Nanobody substitutions against O-acetyl-ADP-ribose deacetylase

A histidine sits at the start of a short strand in the O-acetyl-ADP-ribose deacetylase of Enterobacter cloacae subsp. cloacae. That strand and the nearby helices form the target site for a 126-residue nanobody, which meets them mostly through its CDR3 loop. All structures and binding effects here are computed predictions, not experimental findings.

Target sequence: MKPQIDVIHGDITTMHVDVIVNAANPSLMGGGGVDGAIHRAAGPQLLEACKTVRQQQGECPPGHAVITLAGDLPAKAVIHAVGPIWHGGDRHEASILEEAYRNCLRLAADNGYKTMAFPAISTGVYGYPKAAAATIAVDTVYRYLSLKPMPEKVTFVCFDEETLHLYQRLLTQRGQELEI

Starting nanobody: EVQLLESGGGEVQPGGSLRLSCAASGFSVSSAIMSWYRQAPGKQREWVSTILIRGGTFYAESVKGRFTISRDNAKNTLYLQMSSLRAEDTAVYYCAAITPDGPDDEDRRASGRVYWGQGTLVTVKP

Predicted starting complex, target first:
Amino acid sequence: MKPQIDVIHGDITTMHVDVIVNAANPSLMGGGGVDGAIHRAAGPQLLEACKTVRQQQGECPPGHAVITLAGDLPAKAVIHAVGPIWHGGDRHEASILEEAYRNCLRLAADNGYKTMAFPAISTGVYGYPKAAAATIAVDTVYRYLSLKPMPEKVTFVCFDEETLHLYQRLLTQRGQELEI
Amino acid sequence: EVQLLESGGGEVQPGGSLRLSCAASGFSVSSAIMSWYRQAPGKQREWVSTILIRGGTFYAESVKGRFTISRDNAKNTLYLQMSSLRAEDTAVYYCAAITPDGPDDEDRRASGRVYWGQGTLVTVKP
């Protein structure tokens, strides 16, 4: 089946999908950016869920992902994924970022979730160059959906128009045309 | 195959008590983070209580002192003992479990399976 991948400019906290991805830090205790927005929209119960995970299994290392219930969000669950901090590209940042995306997809599939939404991971304060990160995100999701039946649809939710245009161009280059 | 089956709901007078049960199969309640959530008509889901694998318990402020989460490992069952019930406690109550299982269980790089029950209705008469 052809991969079903969509790109929108919007707010991930309002997405009506089975699962949204949070760009988390290893502590799982919240932060700024999309992490802060997700926690505020979900209500304090999301933090309590994260505390429970943290107490049981410790921090979530870069490249890893954990799933929680979504509190007050429209989504059914949140996958908290930790991307790498950018140190110039020679500390395995590309493979760690790829693993973060792949592990989110595997968690969604393992939990039977058909639809999911991703923010940009590692491109905020973590400093990953936007074009390089978008290439990894699109390539990883496209490859996974080409080989696996679940999830059925992925949406990239872009904070700004620069990121939207990057994702649109990359999807077109992978042989997916918006008109087809 | 994992299942969570809630029971014990019903109608109760204000100030009354009920005990909810959640029978688990397909995993051990002693190996999971177990939670109760509730959803009143027209409202969003609300977290109620959590019990950790090692027995630590946590409660939403709205139920602290009135509700007690517990489990019976021999019966593989999670409980919610509710007392001093109020009209605002009227809701469908859901059992939820998060197990540490995942698609890559060697390194726990992708952690967690989430299971929900179908719910049991608690009605506190006005």

Numbering is sequential along each chain rather than by an antibody scheme. Substitutions are always in the nanobody, and each variant is built on and compared with the reference, the best design so far.

Does R109L+R113K gain or lose predicted affinity? In CDR3, R109 rests against the target's H64, pairs backbones with A65 and forms a salt bridge with E99, close to the like-charged R102. Nanobody R113 hydrogen-bonds to the backbone of target D110. The variant loses predicted affinity and has no reliable placement. Losing the salt bridge may matter, but this pair alone cannot separate the substitutions.

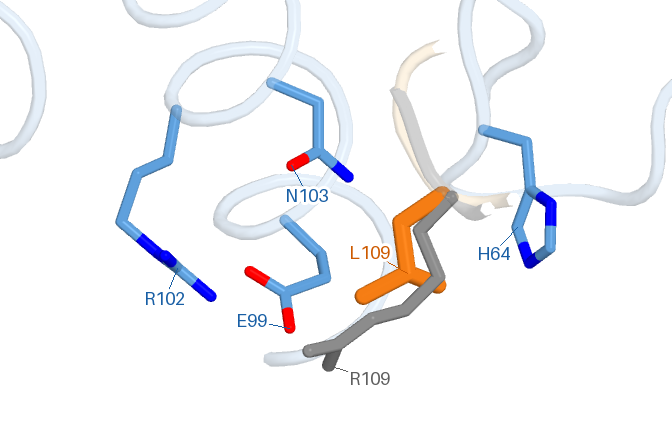
R109L, with the old side chain gray, the new one orange, and target H64, E99, R102 and N103 blue. Dashes in these pictures mark polar contacts in a single prediction; some don't hold up in repeat predictions, and the text doesn't count them.

Does G102A+A110R hurt modelled binding? Nanobody G102 has no steady partner, while A110 nestles against the target's helical N103 and L107. Yes, it hurts, and the predicted binding mode becomes uncertain. Arginine may be too bulky there, though G102A could contribute.

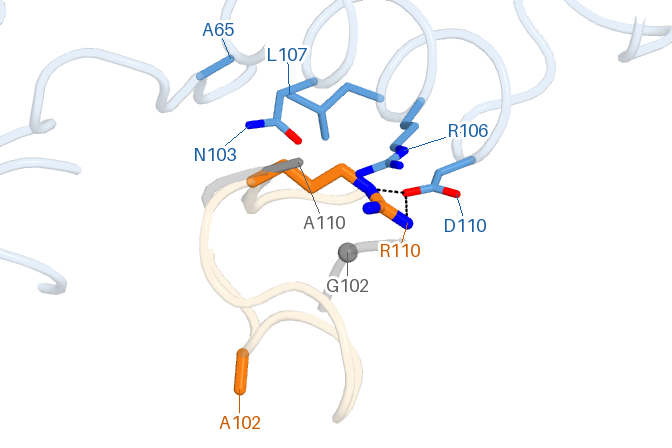
G102A+A110R with target A65, N103, R106, L107 and D110.

With R113K alone, replacing the arginine that bonds to target D110's backbone, would the complex be more or less stable? Far more stable, by prediction, and this becomes the reference. Lysine keeps the hydrogen bond and adds a salt bridge to D110, the likely source of the gain. That also points to R109L as the liability in the first variant.

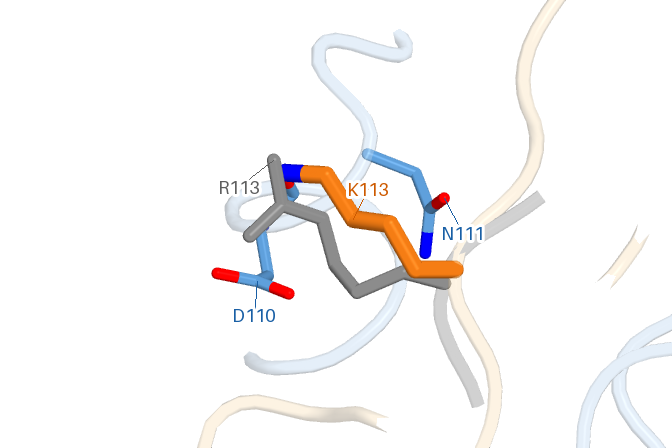
R113K beside target D110 and N111.

Does R108L+R109I raise or lower affinity? R108 only grazes target Q57 and H64, whereas R109 engages H64, A65 and E99. Predicted affinity falls sharply, and no dependable arrangement emerges. Two hydrocarbon side chains probably suit this polar patch poorly.

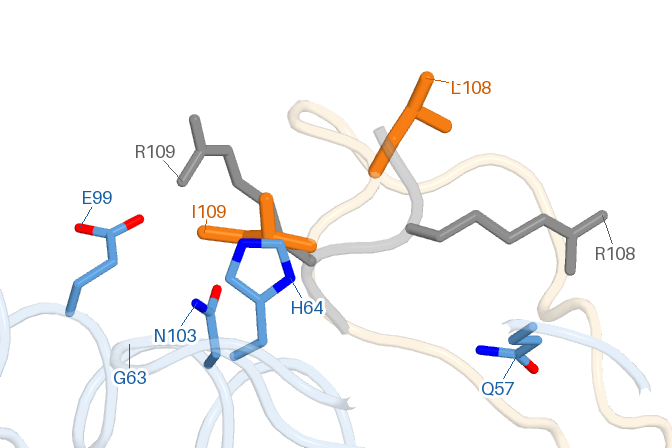
R108L+R109I near target Q57, H64, E99 and N103.

Is G112L harmful to binding? This CDR3 glycine hydrogen-bonds through its backbone to target N111. Yes, predicted binding suffers badly. The variant cannot be placed with confidence, but a plausible reason is that the loop lies too close to the target to admit a leucine.

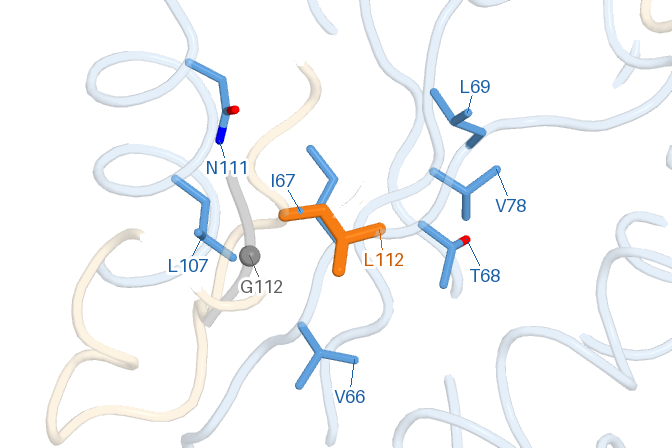
G112L laid onto the earlier design's pose, with target I67, L69, L107 and N111.

Would A110Y+G112N make the complex more or less stable? A110 touches target N103 and L107, and G112 bonds to target N111. The prediction is much less stable, with no settled geometry. Both substitutions enlarge small residues, so crowding is a reasonable guess, although neither can be singled out.

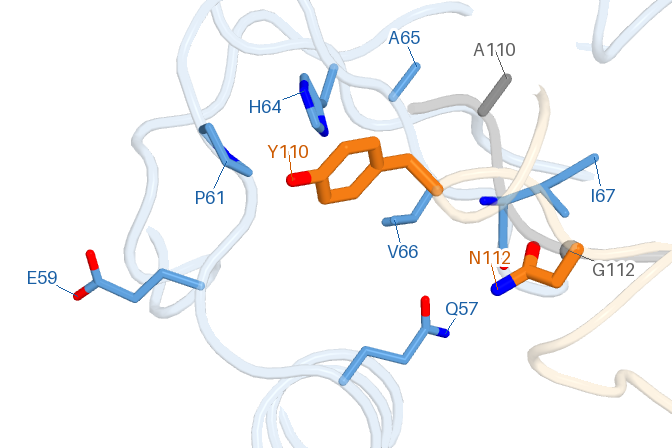
A110Y+G112N laid onto the earlier design's pose, with target Q57, H64, A65, V66 and I67.

Does R109S gain or lose affinity? It removes the arginine that leans on target H64 and pairs with E99. Neither: predicted affinity is about the same, and the reference stays. Serine keeps the H64 and A65 contacts and hydrogen-bonds to target N103 through both backbone and side chain, perhaps offsetting the lost charge pair. Target R106 also switches its salt bridge from nanobody D104 to D107.

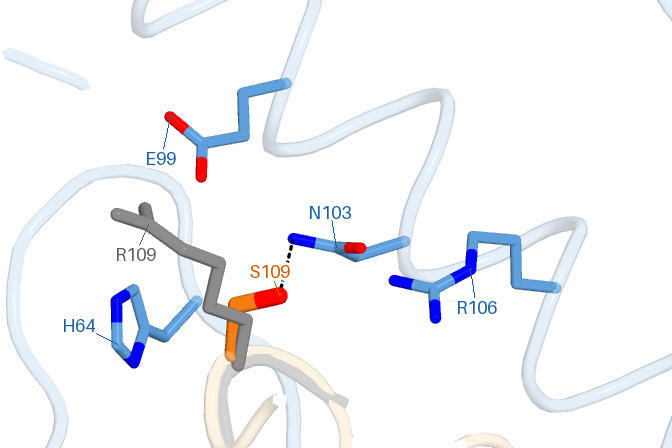
R109S with target H64, E99, N103 and R106.

Does R109G, which deletes the side chain reaching target H64 and E99, hurt binding? Yes, predicted binding weakens. Glycine makes backbone bonds to target A65 and N103, but the H64 and E99 contacts disappear. So do nanobody P103's contact with target R106 and K113's salt bridge to target D110. Backbone bonds alone seem insufficient, and glycine may loosen the loop.

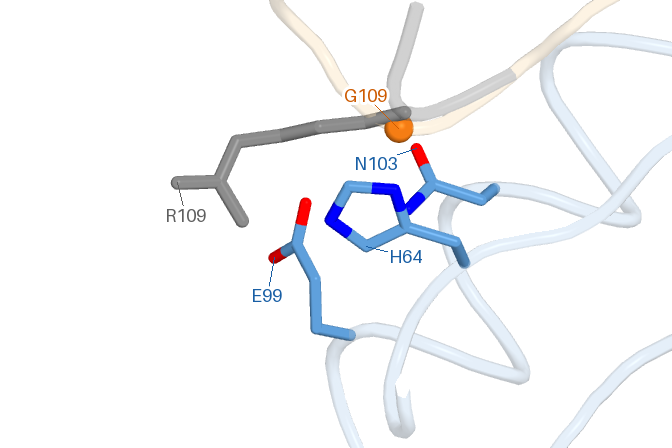
R109G with target H64, E99 and N103.

If A110G trimmed away the methyl group facing target N103 and L107, would the complex be more or less stable? Far less stable in the model, which finds no convincing fit. Alanine probably fills a small space against the helix, steadies the loop, or both.

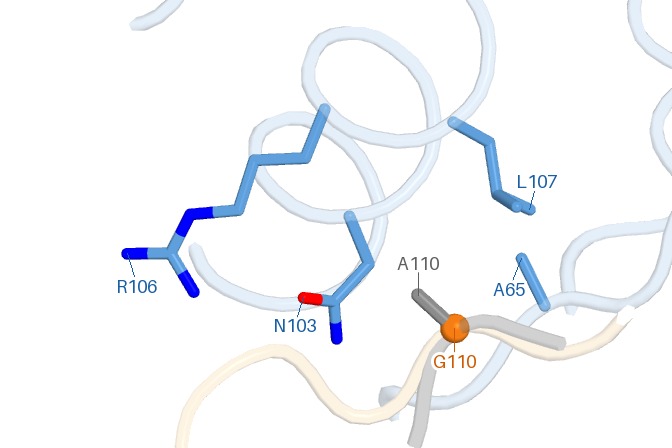
A110G with target A65, N103, R106 and L107.

Does affinity rise or fall with R109E, which reverses the charge beside target H64 and E99? Predicted affinity falls steeply, leaving the nanobody's position uncertain. Since neutral serine is tolerated, repulsion from E99 is a likelier cause than the missing salt bridge alone.

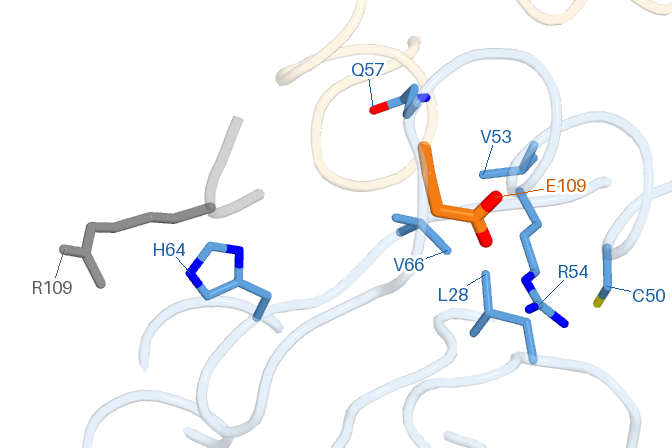
R109E laid onto the earlier design's pose, with target V53, R54, Q57, H64 and V66.

Does G102T+V114S hurt binding? G102 brushes target D110, while V114 lies against target I67, L69 and N111 and bonds to N111 through its backbone. Yes, modelled binding is much worse, with no trustworthy structure. Serine may cover the hydrophobic I67 and L69 poorly, or threonine may distort the loop at 102.

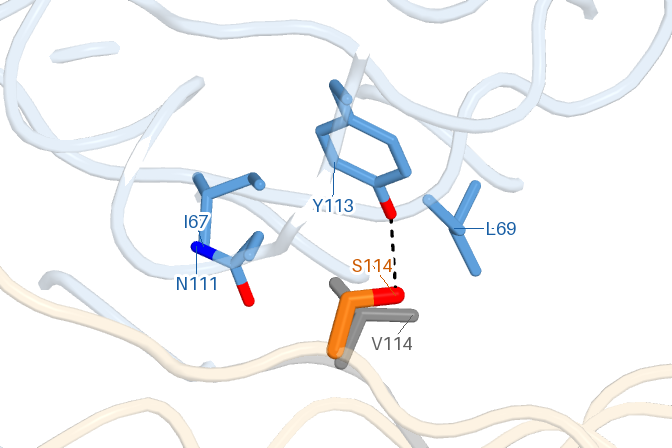
V114S with target I67, L69, N111 and Y113.

Would F58I+P100Y leave the complex more or less stable? F58 in CDR2 contacts target Q45 and E48, and P100 in CDR3 skims target Q56 and Q57. The predicted complex is far more stable, and both substitutions join the reference. I58 keeps the same partners, while Y100 reaches target V53 and V66 and hydrogen-bonds to the I67 backbone. Elsewhere, nanobody E106 gains a salt bridge to target R106, and nanobody Q44 and P103 lose contacts. Tyrosine's ring suits the valines and its hydroxyl suits the exposed backbone, a plausible explanation, though neither substitution is tested alone.

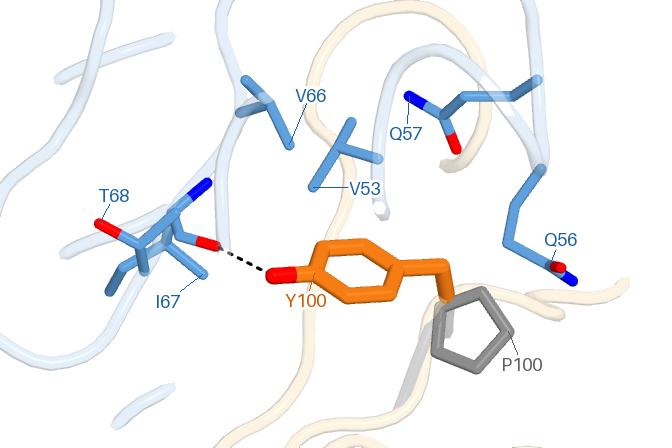
P100Y with target V53, Q56, Q57, V66 and I67.

Does D107E gain or lose affinity? This CDR3 aspartate makes only glancing contact with target R106. Neither: computed affinity is essentially unchanged, so the reference stands. Glutamate finds no lasting partner, suggesting that extra reach offers little here.

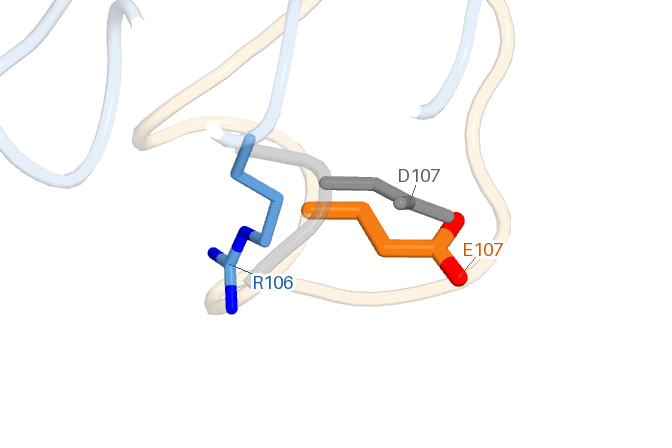
D107E near target R106.

Does I53N+R54T in CDR2 impair binding? I53 sits against the target's helical T52 and Q56, and R54 against its Q55. Yes, predicted binding is worse. Both replacements scarcely reach those partners, so the pair probably gives up useful packing along the helix.

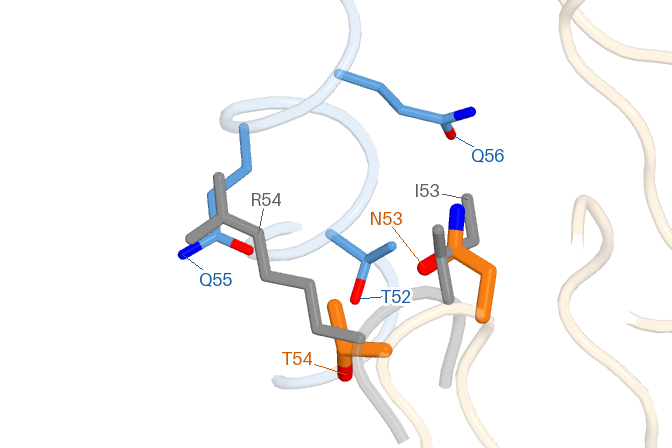
I53N+R54T with target T52, Q55 and Q56.

With D107Y replacing the aspartate that grazes target R106, is the complex more or less stable? About equally stable in the model, and the substitution is not kept. Tyrosine also makes no consistent contact, as expected of a peripheral position.

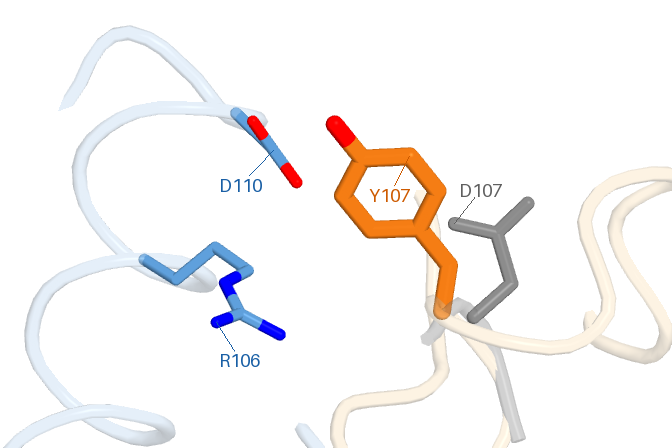
D107Y near target R106 and D110.

Does K113R+V114T gain or lose affinity? In the current reference, K113 bonds to target D110's backbone without the earlier salt bridge, and V114 contacts target I67, L69 and N111. The variant gains predicted affinity and becomes the reference. R113 lies against D110 and forms a salt bridge with it. T114 gives up L69 but keeps the I67 contact and the backbone bond to N111, adding hydrogen bonds to target N111 and Y113. Framework R45 and W116 now meet target K76, and W116 bonds to target Y113, while nanobody E106 loses its salt bridge. Threonine's valine-like shape and added hydroxyl seem suited to this partly polar patch, but the gain belongs to the pair.

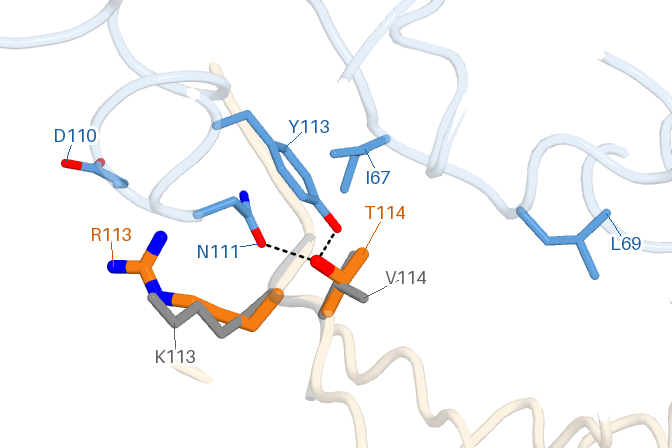
K113R+V114T with target I67, L69, D110, N111 and Y113.

Does R109K hurt binding? The arginine still engages target H64, A65 and E99. No, predicted binding is essentially unchanged, and the reference keeps arginine. Lysine reproduces those contacts, presumably because it is also long and positive.

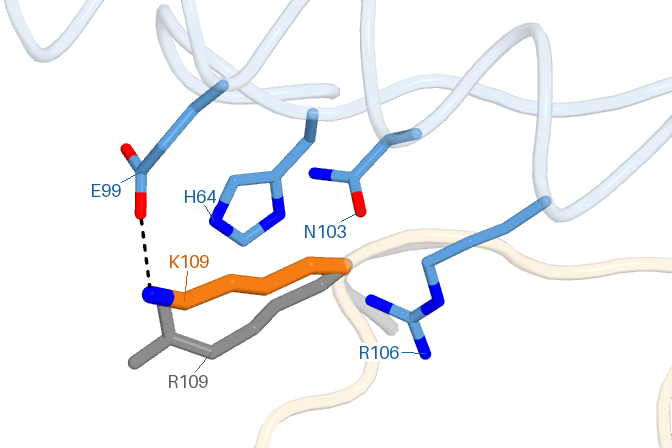
R109K with target H64, E99, N103 and R106.

The best design overall carries F58I+P100Y+V114T, with position 113 back at its starting arginine. It is predicted to bind far better than the start, and its interface is modelled with confidence.

Final nanobody: EVQLLESGGGEVQPGGSLRLSCAASGFSVSSAIMSWYRQAPGKQREWVSTILIRGGTIYAESVKGRFTISRDNAKNTLYLQMSSLRAEDTAVYYCAAITYDGPDDEDRRASGRTYWGQGTLVTVKP

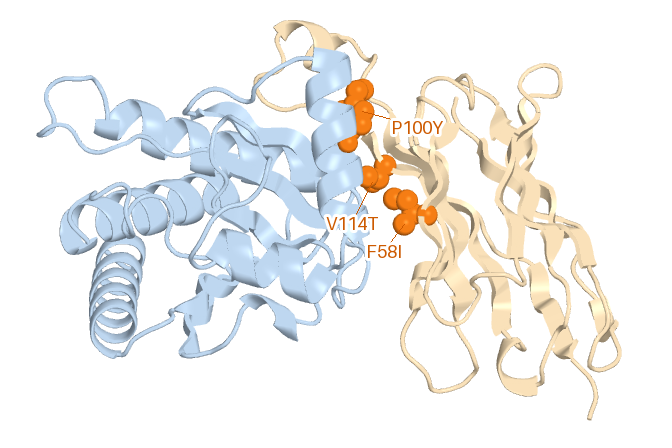
The whole final complex, with the target pale blue, the nanobody pale orange and side chains that differ from the start as orange spheres.

The predictions favor a CDR3 that runs along the target's strand, with nanobody residues 109 and 111 pairing backbones with target A65, and 111 also with I67. Within that stretch they favor alanine at 110 and glycine at 112. Position 109 accepts arginine or lysine facing target E99, or serine bonding to target N103. At 113, either positive residue appears useful when it forms a salt bridge with target D110.

Around this core, the favored combination has tyrosine at 100 against target V53 and V66, threonine at 114 beside target I67, N111 and Y113, and CDR2's I53, R54 and I58 along the helix. Nanobody position 107 tolerates both replacements tried. The predictions argue against acidic or aliphatic residues or glycine at 109, glycine or probably anything bulky at 110, added bulk at 112, and swapping 53 and 54 together for small polar residues.